What shapes a nanobody's fit to TeaD

The target is the TRAP-T-associated universal stress protein TeaD, from Eubacteriales.

Target sequence: MYKKALIALDGSAPSFRAVEAAIKMTGSIGEISLIYVVNLPHVNAPADGQIMDFFPPQYYKELTKTAQEVLDKAEQMLAPYHKTTKIIESGPPAETILHIAEKDHYDLIIMGSRGLNSIQKLFLGSVSNKVLSLAQPAVLLVK

Starting nanobody, numbered sequentially along the chain: QVQLQESGGGLVQAGGSLRLSCAASGNYFLRFLMGWYRQAPGKEREFVAAIISIVNTKYADSVKGRFTISRDNAKNTVYLQMNSLKPEDTAVYYCASILLDYWGQGTQVTVSS

Every structure and binding change here is a computer prediction, not a laboratory observation.

Step 1. Once the swap of Ile52 to Pro is in the binder's CDR2, predicted affinity is lower. Ile52 only grazes the target's Ser90, and with proline the model finds no reliable way to dock the binder. So small a contact hardly explains the loss. Proline restricts the backbone and has no amide hydrogen to donate, so it may disturb the loop itself.

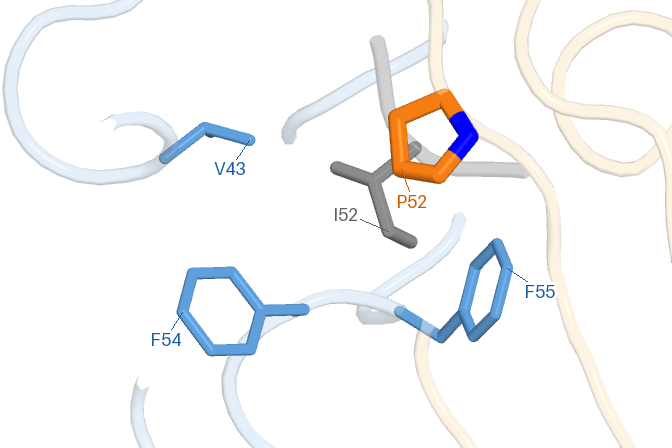
Ile52 to Pro, overlaid on the earlier pose near Val43, Phe54 and Phe55, with the old side chain gray, the new one orange and target residues blue. The close-ups each come from a single predicted structure, whose polar contacts are dashed; only those that persist from model to model count as bonds in the text.

Step 2. As for Leu33 to His in CDR1 with Lys58 to Trp in CDR2, the binder is predicted to bind about as well as before. Leu33 rests on the target's Tyr60, while His33 just brushes Glu89 and Ser90. Trp58 turns lysine's glancing contacts into packing on the target's Ala45, Pro46 and Gly49. The pose shifts, and the binder's Arg31 loses its backbone hydrogen bond to the target's Ile88. Gains and losses seem to cancel, and neither swap is kept.

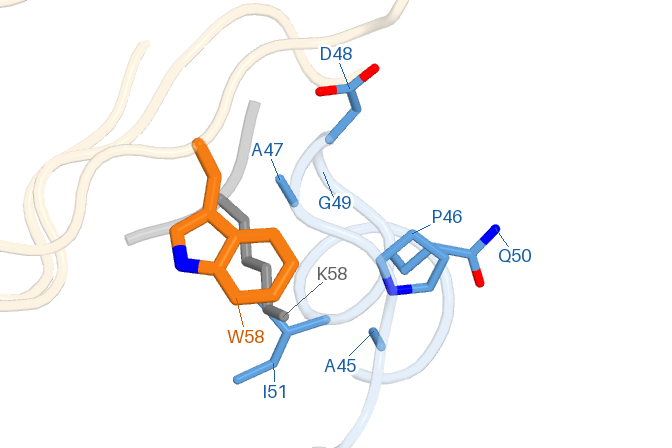
Lys58 to Trp beside the target stretch from Ala45 to Ile51.

Step 3. Leu33 to Phe with Ile52 to Leu matches the starting design in predicted binding. Phe33 leaves the target's Tyr60 for Leu40 and Ile51. Leu52 also meets Ile51, and its backbone hydrogen-bonds to the target's Ser90. Both side chains suit this greasy surface, but the binder's Ile54 loses touch with the target's Ile100, perhaps offsetting the gain. The starting design stays.

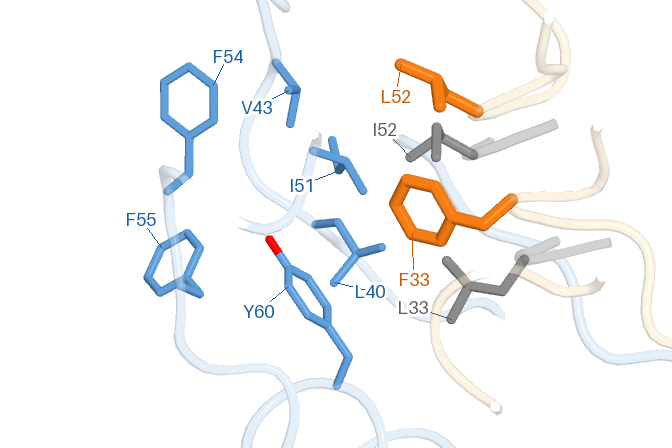
Ile52 to Leu and Leu33 to Phe among the target's Leu40, Val43, Ile51, Phe54, Phe55 and Tyr60.

Step 4. Introduced together into CDR1, Phe32 to Gly and Leu33 to Met are a predicted improvement for binding. Phe32 lies across the target strand at Ile88, Glu89 and Ser90, whereas Gly32 makes a backbone hydrogen bond to Glu89. Met33 keeps the target's Tyr60 and adds Leu40 and Phe55, while the binder's Tyr28 gains Leu71 and Ile88. Removing the ring may let the loop settle as flexible methionine reaches into the hydrophobic patch, though their effects cannot be separated. Both swaps carry forward.

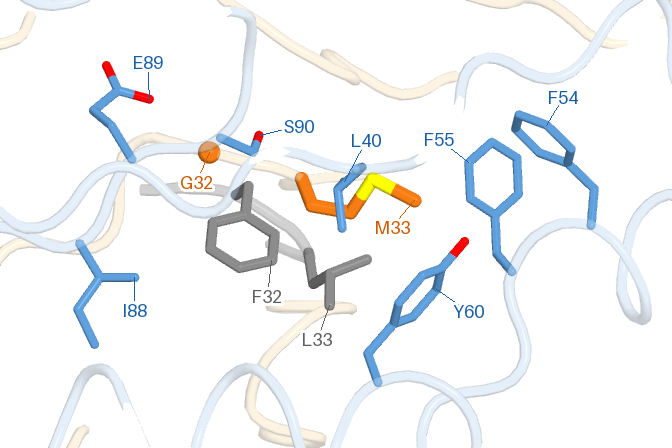
Phe32 to Gly and Leu33 to Met, with the target's Leu40, Phe54, Phe55, Tyr60 and Ile88 to Ser90.

Step 5. Against the best design so far, Ser53 to Tyr in CDR2 with Leu99 to Lys in CDR3 is predicted to be weaker. Ser53 only skims the target's Ser90 and Gly91, while Leu99 packs against Tyr60 and Thr64 on a target helix. The variant has no dependable pose. Lysine may bring a charge where leucine's hydrocarbon fits, or tyrosine may be too bulky. Both are dropped.

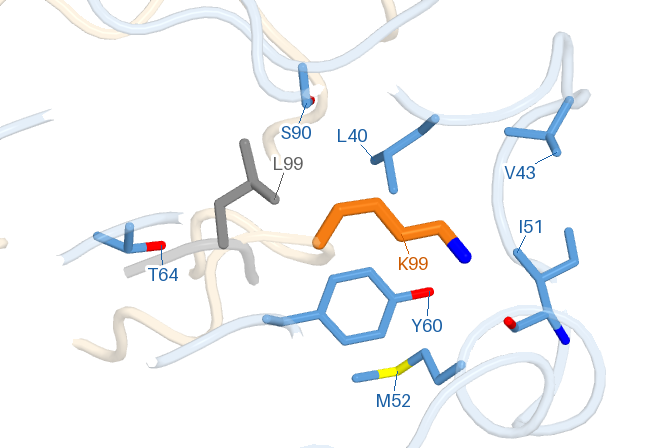
Leu99 to Lys, shown with target residues including Leu40, Tyr60 and Thr64.

Step 6. For Ile54 to Leu in CDR2 with Leu100 to Pro in CDR3, the model expects binding to fall. Ile54 sits on the target's helical Thr96 and His99, and Leu100 touches Thr64, Gln68 and Ile88. The model cannot place the variant with confidence. Proline probably cannot fill the space between helix and strand, although leucine's different branching at 54 could also matter.

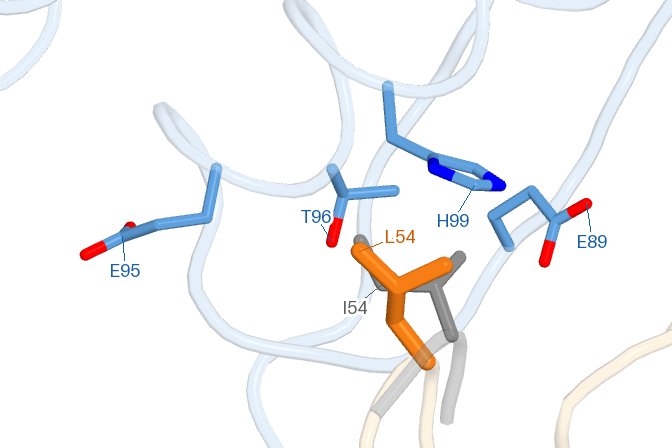
Ile54 to Leu near the target's Glu89, Glu95, Thr96 and His99.

Step 7. With Phe29 to Met in CDR1 and Ile98 to Glu in CDR3, predicted affinity drops. Phe29 packs on the target's Thr85 and pairs its backbone with Lys86 and Ile88, and Ile98 leans on Tyr60. No convincing complex emerges after the swaps. A carboxylate is a poor substitute for isoleucine against an aromatic ring, but methionine's share of the loss is unknown.

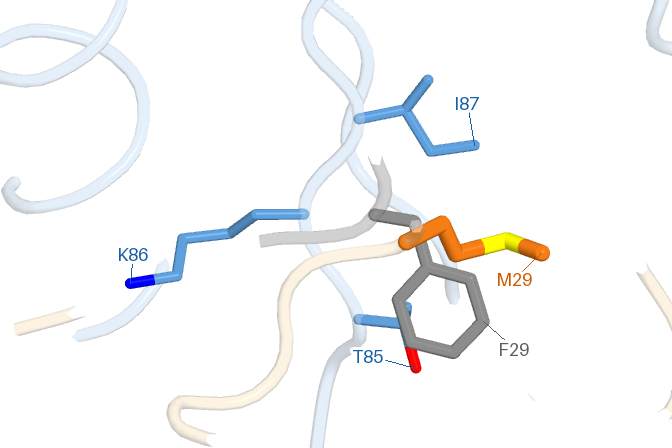
Phe29 to Met beside the target's Thr85, Lys86 and Ile87.

Step 8. As for Ile54 to Val with Leu100 to Phe, the binder ends up binding better in the model. Val54 keeps the target's Thr96 and His99 and, despite being smaller, adds Ile100. Phe100 meets the same target residues as leucine, Thr64, Gln68 and Ile88, and its ring may cover them more fully. The binder's Asp61 also comes close to the target's Asp48, a potentially repulsive pairing. Either swap could drive the gain, and both join the best design so far.

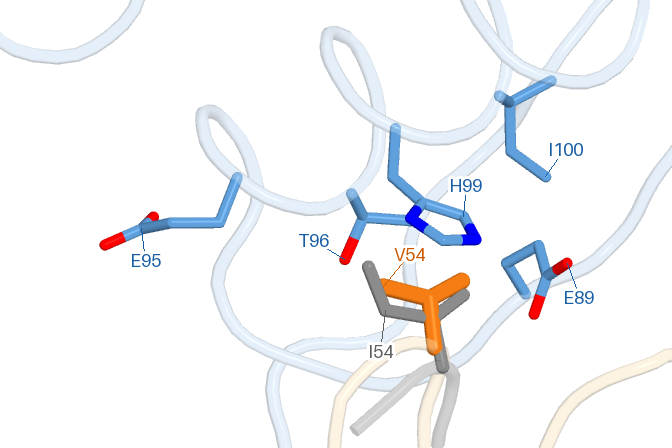
Ile54 to Val with the target's Glu89, Glu95, Thr96, His99 and Ile100.

Step 9. Tyr28 to Asp in CDR1 with Val54 to Thr falls far short of the best design so far in predicted binding. Tyr28 spans the target's Gln68, Leu71, Lys86 and Ile88 and hydrogen-bonds to Asp72. Aspartate would lose that reach and bring a negative charge toward Asp72, while threonine adds a hydroxyl where valine meets the target's Ile100. Either could explain why the variant finds no trustworthy pose.

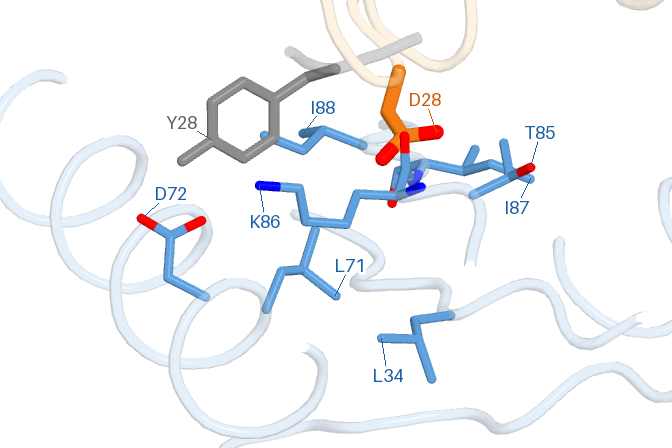
Tyr28 to Asp, overlaid on the earlier pose near the target's Leu71, Asp72 and Thr85 to Ile88.

Step 10. Introduced into this binder, Tyr28 to Val with Arg31 to Gln is a large predicted setback, with no reliable docking. Valine is hydrophobic, but it lacks tyrosine's length and hydroxyl. Arg31 lies along the target's Ile87 and Glu89 and forms a salt bridge with Asp104, which neutral glutamine cannot reproduce. Two likely anchors go at once, so the cost of each is unclear.

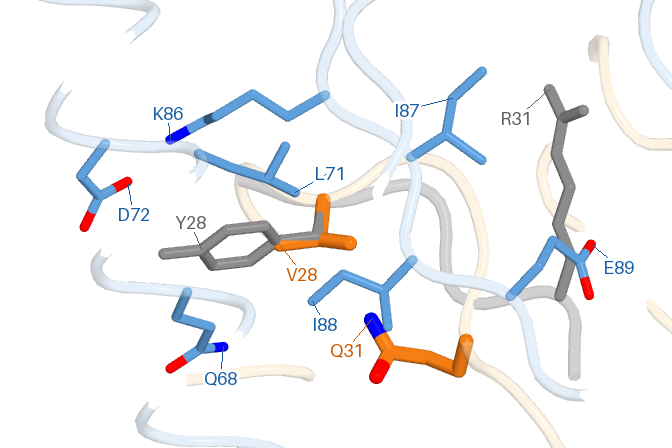
Tyr28 to Val and Arg31 to Gln, with the target's Gln68, Leu71, Asp72 and Lys86 to Glu89.

Step 11. Phe29 to Gln alone, set against the best design so far, is predicted to be far stronger. The local contacts do not explain it, since both residues pack on the target's Thr85 and Ile87 and share backbone hydrogen bonds with Lys86 and Ile88. Glutamine may simply be more comfortable at a partly exposed strand edge. Elsewhere, the binder's Leu99 gains the target's Val38 and its Asp61 moves away from Asp48, though its Arg71 loses a salt bridge to Glu89. Gln29 is kept.

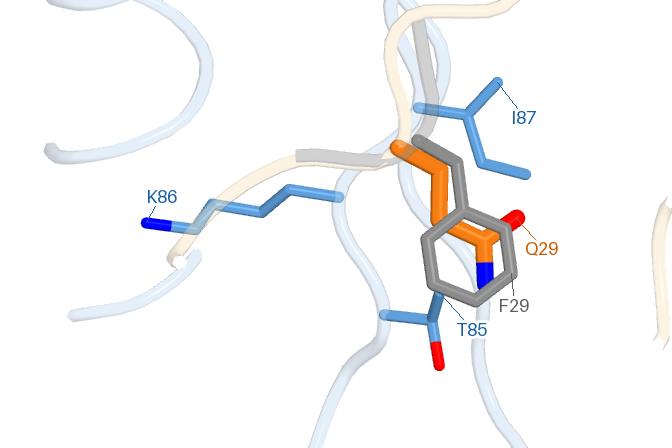
Phe29 to Gln alongside the target's Thr85, Lys86 and Ile87.

Step 12. For Gly32 to Lys, the model expects binding to fall sharply. Gly32 hydrogen-bonds through its backbone to the target's Glu89. Lysine might seem a natural partner for that acid, yet the variant has no credible pose. Phenylalanine docks here in the starting design, so a side chain is possible, but the loop as now arranged may lack room for one or tolerate a charge poorly.

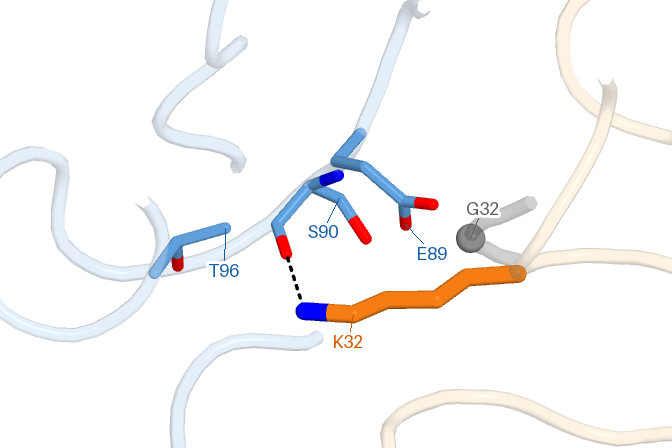
Gly32 to Lys near the target's Glu89, Ser90 and Thr96.

Step 13. Once Tyr28 to Gln is in the sequence, predicted affinity is far lower. Tyrosine's packing from the target's Gln68 to Ile88 and its hydrogen bond to Asp72 give way to no lasting contact at all. Next door, the binder's Gln29 loses its backbone bond to the target's Ile88, and Leu30 loses its packing there. This lone swap suggests that the ring holds CDR1 against the strand, which fits the aspartate and valine variants too.

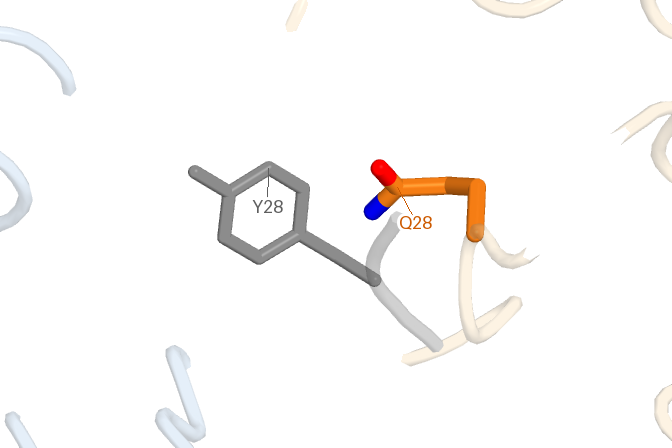
Tyr28 to Gln, with the old binder overlaid on the new pose and no target residue near enough to draw.

Step 14. As for Phe100 to Arg, the binder is expected to bind much worse. Phe100 nestles against the target's Thr64, Gln68 and Ile88, while the arginine variant cannot be docked with confidence. None of those residues offers a negative charge. Since leucine also sits here, the site seems to want hydrophobic bulk.

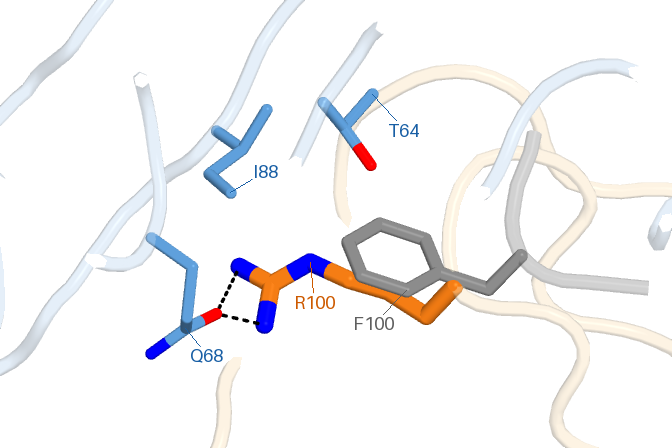
Phe100 to Arg facing the target's Thr64, Gln68 and Ile88.

Step 15. Met33 to Leu with Val54 to Arg trails the best design so far by a wide predicted margin. Met33 now touches the target's Leu40, Val43 and Phe54, and leucine keeps only Leu40 while picking up Ser90. Arg54 holds the target's His99 but lets go of Thr96 and Ile100. Hydrogen bonds from the binder's Gly32 to Glu89 and its Asn73 to Asp104 also vanish. Poorer packing at either site could be responsible.

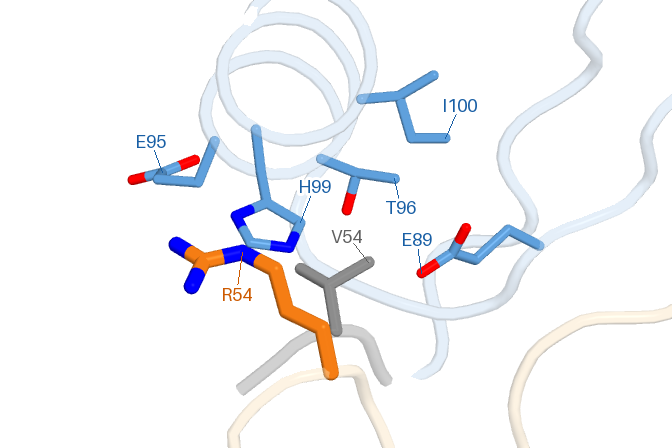
Val54 to Arg with the target's Glu89, Glu95, Thr96, His99 and Ile100.

Step 16. Introduced together, Ile52 to Glu and Phe100 to Asn are a major setback for predicted binding. Ile52 by now packs on the target's Val43 and Phe54 and makes a backbone hydrogen bond to Ser90. The variant adopts a different pose, with Glu52 against the target's Met52. Asn100 leaves the target's Thr64 and Gln68 to lie on Ile87 and Ile88, bonding to the backbone of Ile88. That bond apparently cannot repay the lost hydrophobic packing.

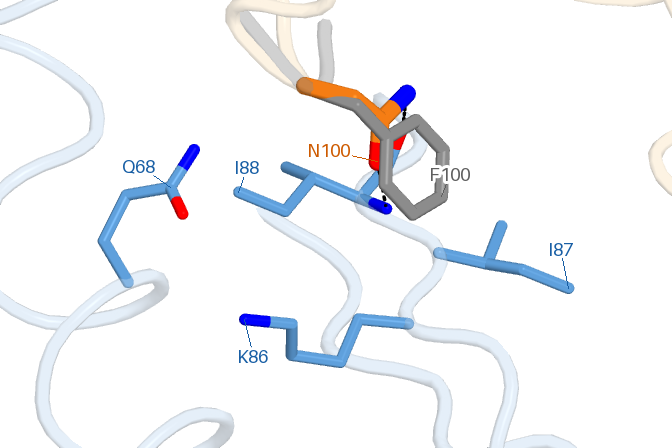
Phe100 to Asn, with the old binder overlaid on the new pose near the target's Gln68, Lys86, Ile87 and Ile88.

The best design overall comes from step 11 and carries Phe29 to Gln, Phe32 to Gly, Leu33 to Met, Ile54 to Val and Leu100 to Phe. It is predicted to bind far better than the starting nanobody, and the model is confident in its interface.

Final sequence: QVQLQESGGGLVQAGGSLRLSCAASGNYQLRGMMGWYRQAPGKEREFVAAIISVVNTKYADSVKGRFTISRDNAKNTVYLQMNSLKPEDTAVYYCASILFDYWGQGTQVTVSS

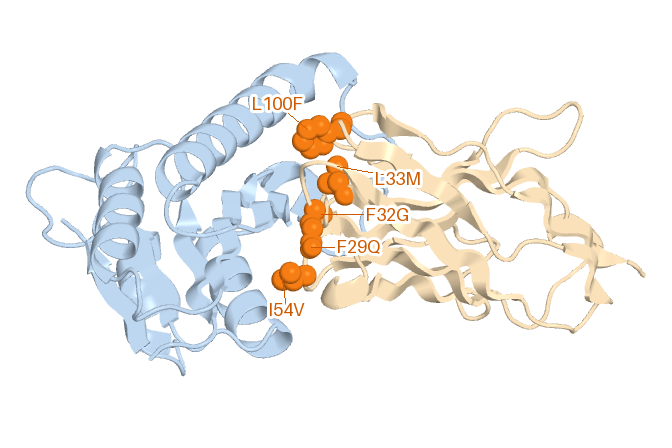
The whole final complex, with the target pale blue, the binder pale orange and side chains that differ from the start as orange spheres.

The predictions favor a binder that lays CDR1 along the target strand from Thr85 to Glu89, with backbone hydrogen bonds from binder positions 29, 31 and 32. Glutamine is preferred to phenylalanine at 29, and glycine to lysine at 32. Tyr28 appears to anchor this arrangement, covering the target's Leu71 and Ile88 while bonding to Asp72. Arg31 adds a salt bridge to the target's Asp104, though its value is never tested alone.

Around that strand, the predictions favor hydrophobic side chains. The binder's Phe100 fits against the target's Thr64, Gln68 and Ile88, and its Leu99 against Val38 and Tyr60. Its Met33, Ile52 and Ile98 gather around the target's Phe54, and a compact valine at binder position 54 suits the target's Thr96, His99 and Ile100.

The clearest things to avoid, each tested alone, are losing the ring at 28, lysine at 32, proline at 52 and arginine at 100. Charged or polar replacements at 52, 54, 98 and 99 also fare poorly in the predictions, but always beside a second swap, so that warning is less certain.